The target is a BLUF protein (a sensor of blue light using FAD) from Alphaproteobacteria, and the sequence used may be just one domain of it.

Target sequence: MLYHLLYISELKGDAPLDMDAIVQSSRDYNKEHHITGALWFDGTTFVQMLEGDRVALTAVLARIMRSNSHHKFELVFFEPAPERIFSDWSMAYYHASKDEQDIVKKFATDGTFKPRQMSAQSLVTFMRYLEMARHVSTANSI

The starting binder was a 77-residue minibinder: SLEDYINKGIGKFAKMLQDAQGSSPSIVALPIKLMRRFLRAVRRRGSDSASDEAKAELERRIDEAERRLAERRAREQ

Backbone model:
């Protein structure tokens, strides 16, 4: 049975992160374990959605929660899912200052994107719109 | 294939509209805008009968969604 989860967290301190290495490592792990998903990051806040088998997702979640690179962890949902949103992606990566700024602005309140104040449904809608915009952008590149 | 790629986009559009059910007109307008961009992008690709049929189906769905949104806005005047 397919499950999905979404969590929000924050970068801990000023420690520099090699986001390319983190994303590549996540892609390799996720491909091996049939996990799909996306990571959104704005320099401070992480929003990540993961889709896959419940046992595999639990193992990944535990590793994420033990990581020293972030804190203020909030699990928004972990539940059965009817389908994969990110079926083509072991990990789609979105940086707020570079990727899909128009979509982020549409979901912002008073000019500020506040994912911790969004409902679970709004966060899923946000993630679905990010994926579709990447799909559109891929069509331009092909 | 380009046909498969377009058909996948049509499926995503249907789900985006379903998710936006009951939402304000401005939220419903966003998937329509994204799909107009998608249609323009795939029209710049090559042409064969299968992909042309998928492009036509996508355009029909976009047009229908736009008509329903316009009718909704007109009734609220």
């Amino acid at each position: 049975m397919l499950y999905h989860l979404l969590y929000i967290s924050e970068l801990k301190g000023d420690a520099p992160l090699d986001m390319d290495a983190i994303v590549q490592s996540s892609r390799d792990y996720n491909k091996e374990h049939h996990i799909t998903g996306a990571l959104w990051f704005d320099g401070t806040t992480f929003v990540q959605m993961l889709e896959g088998d419940r046992v595999a997702l639990t193992a990944v979640l535990a590793r994420i929660m033990r990581s020293n690179s972030h804190h203020k962890f909030e699990l928004v949902f972990f539940e059965p899912a009817p389908e994969r949103i990110f079926s083509d992606w072991s990990m789609a990566y979105y940086h707020a200052s570079k990727d899909e700024q128009d979509i982020v602005k549409k979901f912002a309140t008073d000019g500020t994107f506040k994912p911790r104040q969004m409902s679970a449904q709004s966060l899923v809608t946000f993630m679905r719109y990010l994926e579709m915009a990447r799909h559109v952008s891929t069509a331009n590149s092909i | 294939s380009l046909e498969d790629y377009i058909n996948k986009g049509i499926g995503k559009f249907a789900k985006m509209l379903q998710d936006a059910q009951g939402s304000s007109p401005s939220i419903v307008a966003l998937p329509i805008k994204l799909m107009r961009r998608f249609l323009r992008a795939v029209r710049r690709r090559g042409s064969d009968s299968a992909s042309d049929e998928a492009k036509a189906e996508l355009e029909r769905r976009i047009d229908e969604a736009e008509r329903r949104l316009a009718e909704r806005r007109a009734r609220e005047q």

The site was mostly helical. It ran from the target's Gln121 to the end of the chain at Ile142, and took in a second helical patch from Asp102 to Phe107 and loop residues including Glu83 and Asp88. The binder faced it with its first two helices. All structures and outcomes here are computational predictions, and none came from a binding experiment. Each mutant was built on the best design so far, the incumbent, and compared with it.

The first mutation was Y5F, in the binder's first helix. Tyr5 lay against the target's His135 and Ala139 and hydrogen-bonded to the backbone of both. The mutant came out ahead in the prediction and became the incumbent. Phe5 still covered both residues, also reached Thr138, and had a backbone hydrogen bond with His135. The ring was probably what counted here, and dropping the hydroxyl may have let it settle more closely.

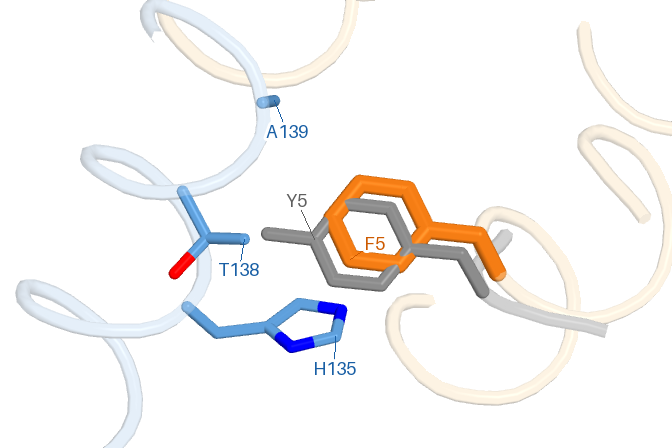
Y5F beside the target's His135, Thr138 and Ala139, with the old side chain in gray, the new one in orange and target residues in blue. In every panel, a dashed line is a polar contact in that particular model; a bond that most other predictions lack is treated as absent in the text.

K12N changed a lysine in the same helix that rested on the target's Glu131, Met132 and His135 and formed a salt bridge with Glu131. Predicted affinity decreased. Asn12 made no lasting contact with the target, and the binder's Lys8 ended up near the like-charged target residue Arg134. A short, neutral side chain presumably could replace neither lysine's charge nor the packing of its long carbon stem.

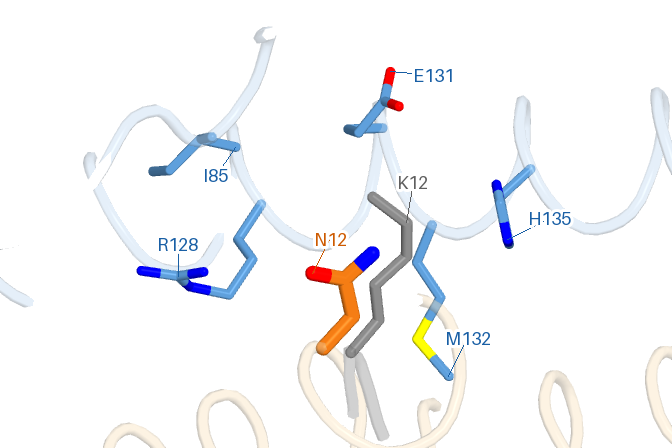
K12N with the target's Glu131, Met132 and His135.

D19S replaced an aspartate in the first helix that leaned on the target's Arg128 and formed a salt bridge with it. This mutant came out far ahead in the prediction and took over as the incumbent, which now carried Y5F and D19S. Ser19 sat against the target's Thr125 and hydrogen-bonded to it, with backbone hydrogen bonds to Gln121 and Thr125 as well. Elsewhere, the binder's Phe38 gained contact with the target's Met132, while Phe5 lost its backbone bond. A small hydroxyl side chain apparently let the helices fit together closely, which may have been worth more than the salt bridge.

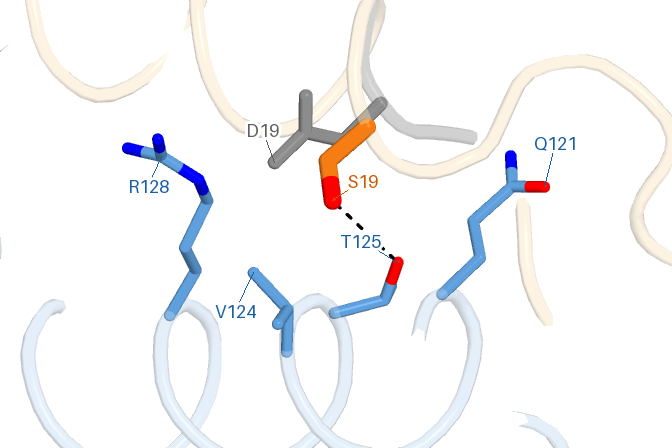
D19S among the target's Gln121, Val124, Thr125 and Arg128.

In the binder's second helix, L30F altered a leucine that touched the target's Lys106 and Tyr129. The prediction put it behind the incumbent. Phe30 kept both partners and added Ile103, and the binder's Leu34 reached the target's Val136. The contacts do not explain the decline, though a rigid ring may have fitted less comfortably than leucine.

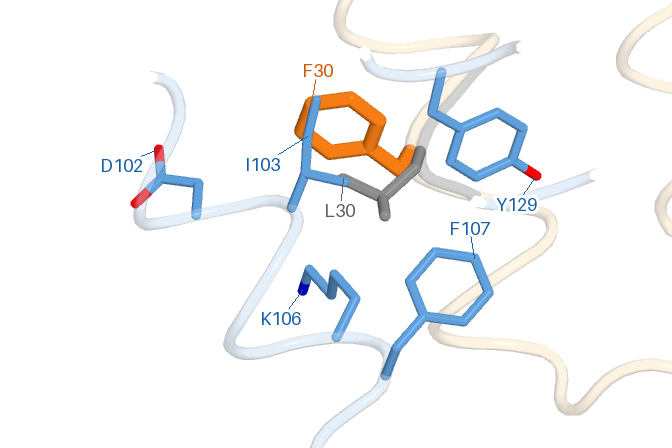
L30F near the target's Ile103, Lys106 and Tyr129.

M16L involved a first-helix methionine nestled against the target's Tyr129 and Met132. Predicted affinity fell. Leu16 touched the same residues plus Arg128, but the binder's Phe38 lost its contact with Met132. Leucine is branched and less adaptable than methionine, so it may have disturbed the packing around that target side chain.

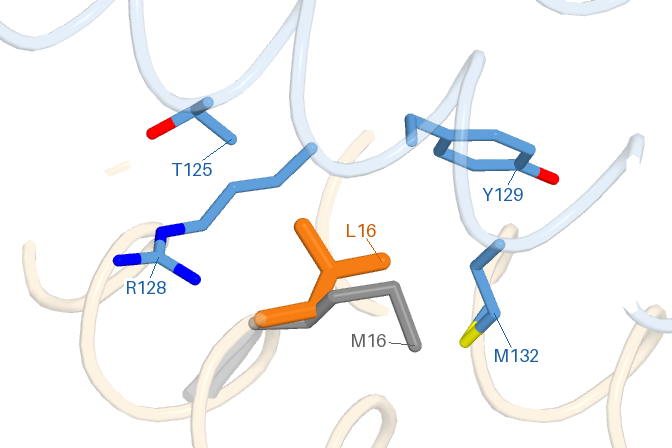
M16L with the target's Arg128, Tyr129 and Met132.

A20E came at a first-helix position where alanine only grazed the target's Thr125 and Tyr129. The mutant finished far behind in the prediction. Glu20 hydrogen-bonded to Thr125 and lay against Tyr129, but the neighbouring Ser19 lost both its hydrogen bonds and its packing with Thr125. The likely trouble was size, with the longer side chain intruding where the helices had approached closely.

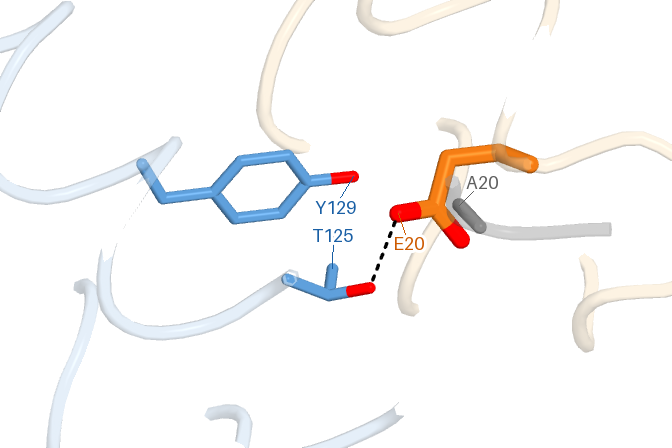
A20E next to the target's Thr125 and Tyr129.

K8R exchanged one basic residue for another in the first helix, where Lys8 had a salt bridge to the target's Asp88 and rested on His135. Predicted affinity was essentially unchanged, and the incumbent stayed. Arg8 lacked the bridge and only brushed His135, while a new salt bridge appeared between the binder's Lys33 and the target's Asp102. Either the Asp88 pairing contributed little or the new one made up for it.

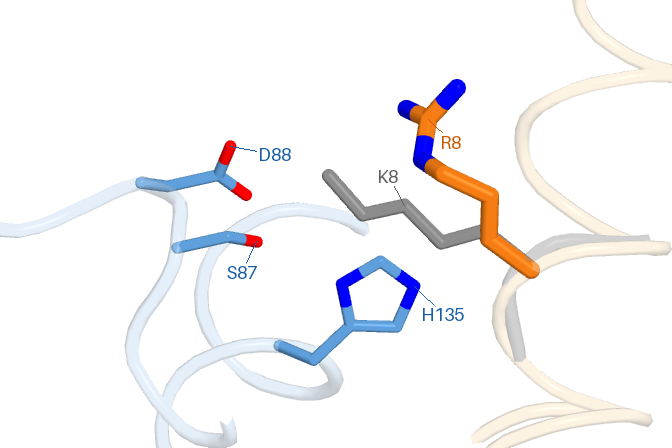
K8R near the target's Ser87, Asp88 and His135.

M35A shortened a second-helix methionine whose partner was the target's Met132. Predicted affinity decreased sharply. Ala35 had no stable contact with the target, and other parts of the binder shifted: Phe13 moved onto Met132, Lys12 stopped packing against Glu131, and Ser19 lost its hydrogen bonds to Thr125. Met35 probably filled space around Met132 in a way that kept both binder helices seated.

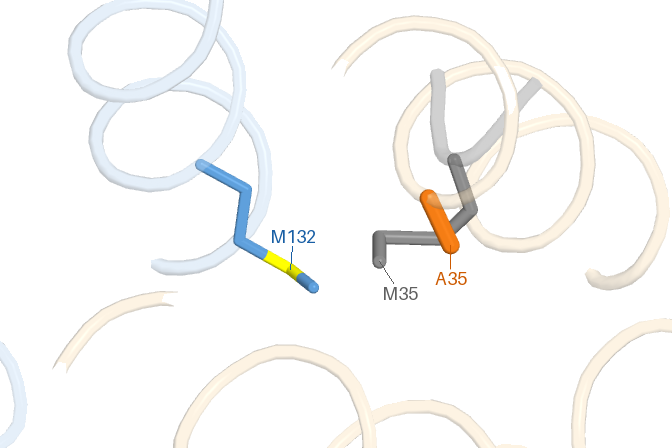
M35A opposite the target's Met132.

R45E reversed a charge farther along the second helix. Arg45 had hydrogen-bonded to the backbone of the target's Ala139, Asn140 and Ile142 and lain against the latter two. This one came out behind in the prediction. Glu45 retained only the packing on Ile142. A negative charge was probably a poor neighbour for the backbone carbonyl oxygens at the end of the target's helix.

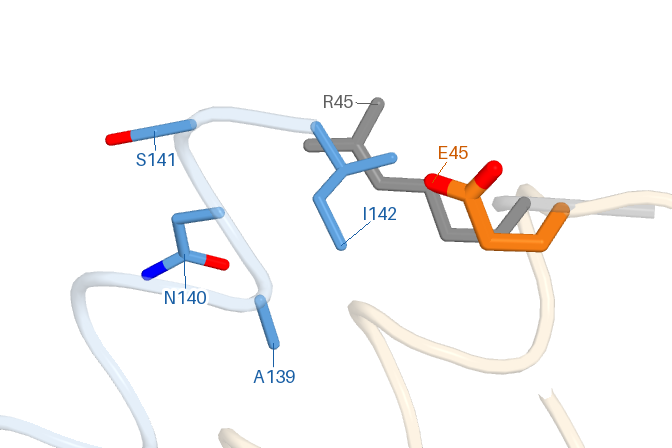
R45E by the target's Ala139, Asn140, Ser141 and Ile142.

K12A returned to the lysine that spanned the target's Glu131, Met132 and His135 and paired with the charge of Glu131. The predicted result was a large drop in affinity. Ala12 scarcely reached Met132, and in the other helix the binder's Ile27 lost its hold on the target's Tyr129. New backbone hydrogen bonds from the binder's Phe5 and Gly9 to His135 did not compensate. As with asparagine, the missing length and charge were the likely cause.

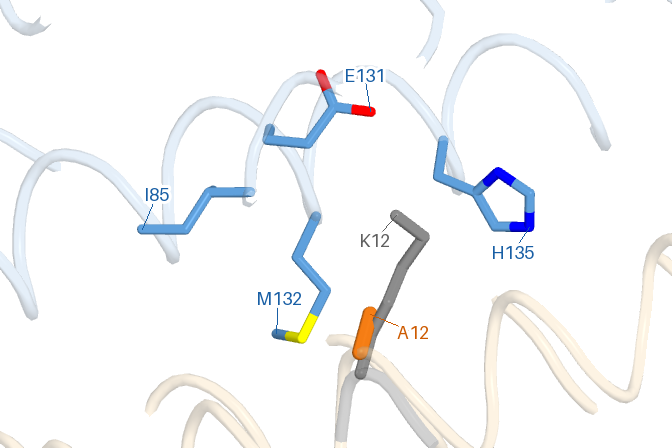
K12A with the target's Ile85, Glu131, Met132 and His135.

K8I put a branched hydrophobic residue in place of the lysine that paired with the target's Asp88 and touched His135. It came out level with the incumbent in the prediction and was not kept. Ile8 made only glancing contact with His135, and no replacement salt bridge appeared. Together with K8R, this suggested that the Asp88 bridge added little.

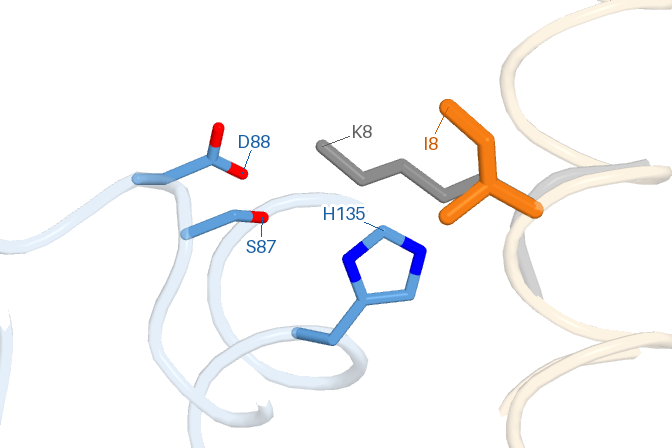
K8I beside the target's Ser87, Asp88 and His135.

I27L swapped isomers in the second helix. Ile27 fitted against the target's Lys106, Phe107 and Tyr129, with a backbone hydrogen bond to Tyr129. The mutant trailed the incumbent in the prediction. Leu27 preserved that bond and the contacts with Lys106 and Phe107, but no longer packed against Tyr129, and the binder's Leu34 came off the target's Met132. Shape seemed to matter here, since the two side chains differ only in where they branch.

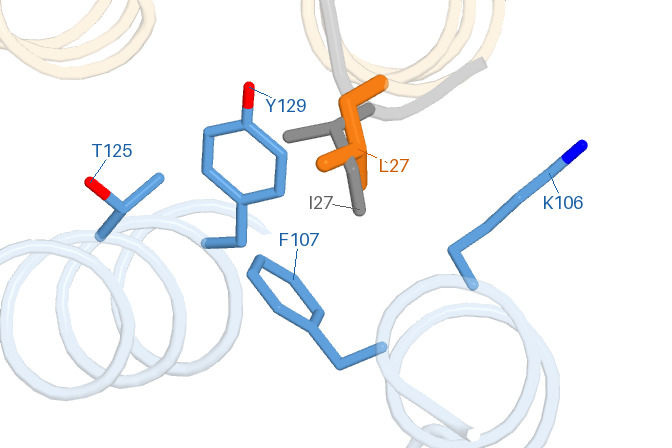
I27L among the target's Lys106, Phe107 and Tyr129.

R45S placed a small, neutral residue where arginine had packed on the target's Asn140 and Ile142 and bonded to the nearby backbone. Predicted affinity held about steady, so the incumbent remained. Ser45 was only just in touch with Ile142, while the binder's Ala41 gained contact with Asn140. Arginine's hydrogen bonds therefore looked dispensable, which pointed to the negative charge as the problem with R45E.

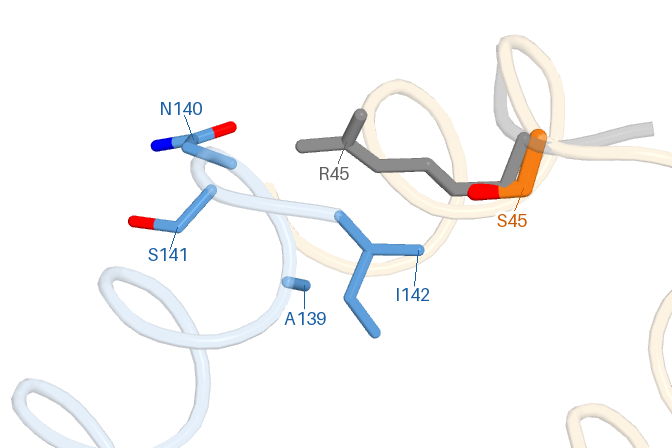
R45S with the target's Ala139, Asn140, Ser141 and Ile142.

A20Y introduced an aromatic ring at the alanine that lightly touched the target's Thr125 and Tyr129. Predicted affinity decreased by a wide margin. Tyr20 lay against Thr125, but the binder's Ser19 lost its packing and backbone bond there, and Met16 came away from Tyr129. Glutamate and tyrosine, chemically very different, had both disrupted Ser19, so lack of room was the simplest explanation.

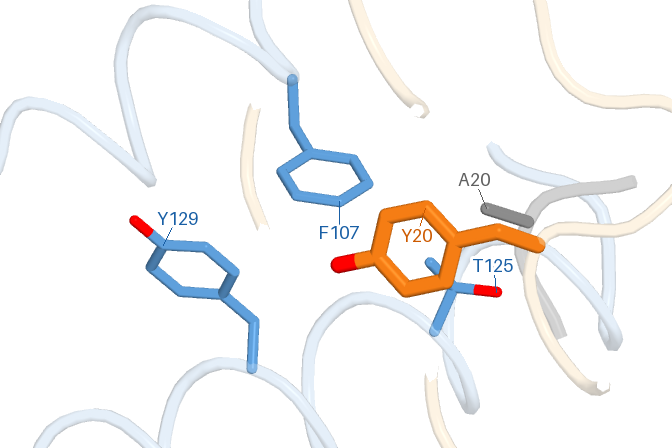
A20Y near the target's Phe107, Thr125 and Tyr129.

P31F replaced a second-helix proline that sat against the target's Tyr129. In the prediction, it fell far behind. Phe31 touched both Tyr129 and Met132, while the binder's Ser19 stopped packing on Thr125. The larger ring may have crowded the interface, or proline may have been needed to shape the helix, and this mutant alone could not separate the two.

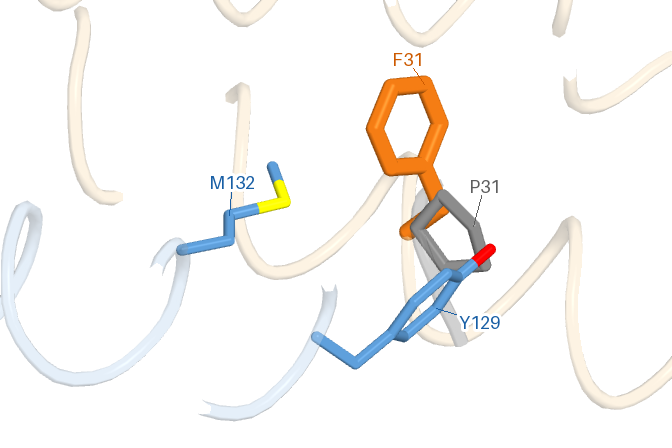
P31F against the target's Tyr129 and Met132.

K12R substituted arginine for the lysine that bridged to the target's Glu131 and lay across Met132 and His135. The prediction showed no real difference, and the incumbent was retained. Arg12 reproduced those contacts, hydrogen-bonded to His135, and took over the salt bridge to the target's Asp88 from the binder's Lys8. Set beside asparagine and alanine, this suggested that a long, positive side chain was what the position needed.

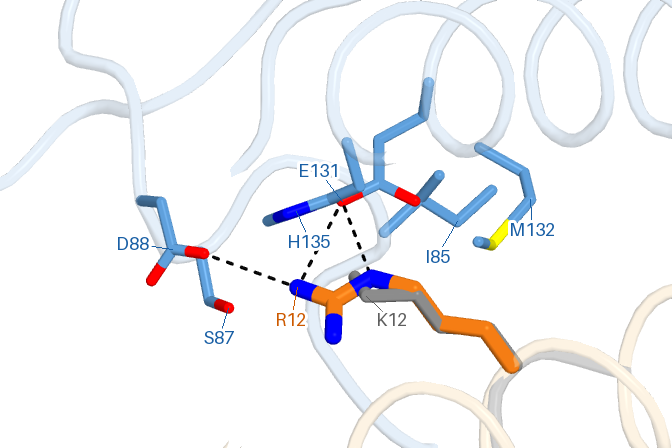
K12R with the target's Asp88, Glu131, Met132 and His135.

I27V trimmed a carbon from the isoleucine that packed against the target's Lys106, Phe107 and Tyr129. Predicted affinity went down. Val27 kept Phe107 and Tyr129, including the backbone hydrogen bond, but no longer reached Lys106. Leucine and valine had each given up a different contact, so isoleucine probably had both the branching and the length to fill this spot.

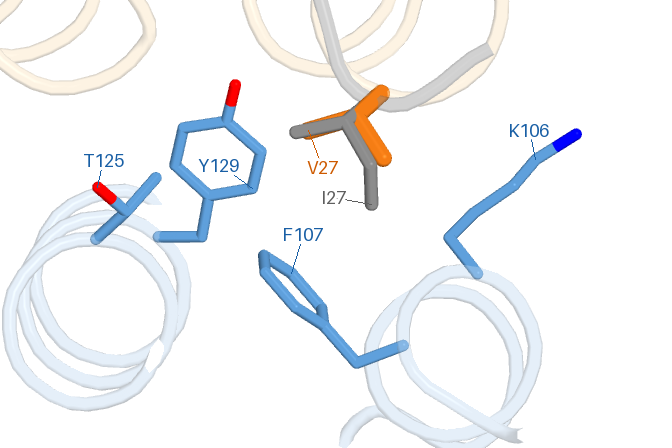
I27V beside the target's Lys106, Phe107 and Tyr129.

The best design overall carried just Y5F and D19S. It came out far ahead of the starting binder in the prediction, with a confidently modelled interface.

Final sequence: SLEDFINKGIGKFAKMLQSAQGSSPSIVALPIKLMRRFLRAVRRRGSDSASDEAKAELERRIDEAERRLAERRAREQ

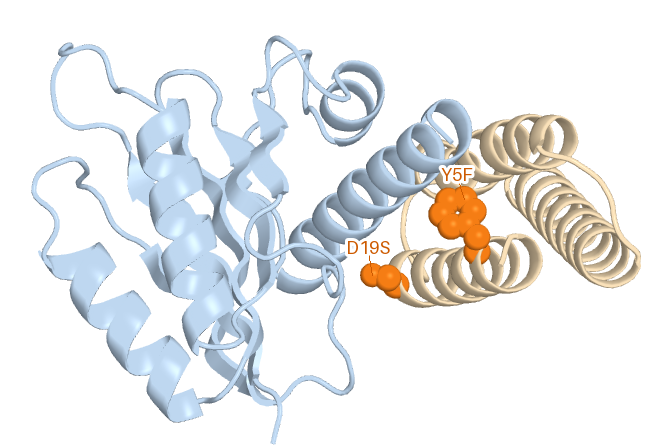
The final complex, with the target in pale blue, the binder in pale orange and the side chains that differ from the start as orange spheres.

For this target, the predictions favored a closely fitted hydrophobic core around its Tyr129 and Met132. On the binder, that meant methionine at 16 and 35, isoleucine at 27, leucine at 30 and proline at 31. Leu34 and Phe38 also packed there, though neither was varied. Around that core, the predictions favored phenylalanine at binder position 5 against the target's His135 to Ala139, a long basic residue at 12 facing Glu131, and serine at 19 against Thr125, with a small alanine beside it at 20.

Binder positions 8 and 45 were more forgiving, although glutamate at 45 lowered predicted affinity. The other changes the predictions argued against were bulk at 20, 30 or 31, short side chains at 12 or 35, and even conservative swaps at 16 or 27. Extra contacts at the mutated residue were a poor guide to predicted affinity, especially when they came at the expense of the binder's Ser19 or the packing around the target's Tyr129 and Met132.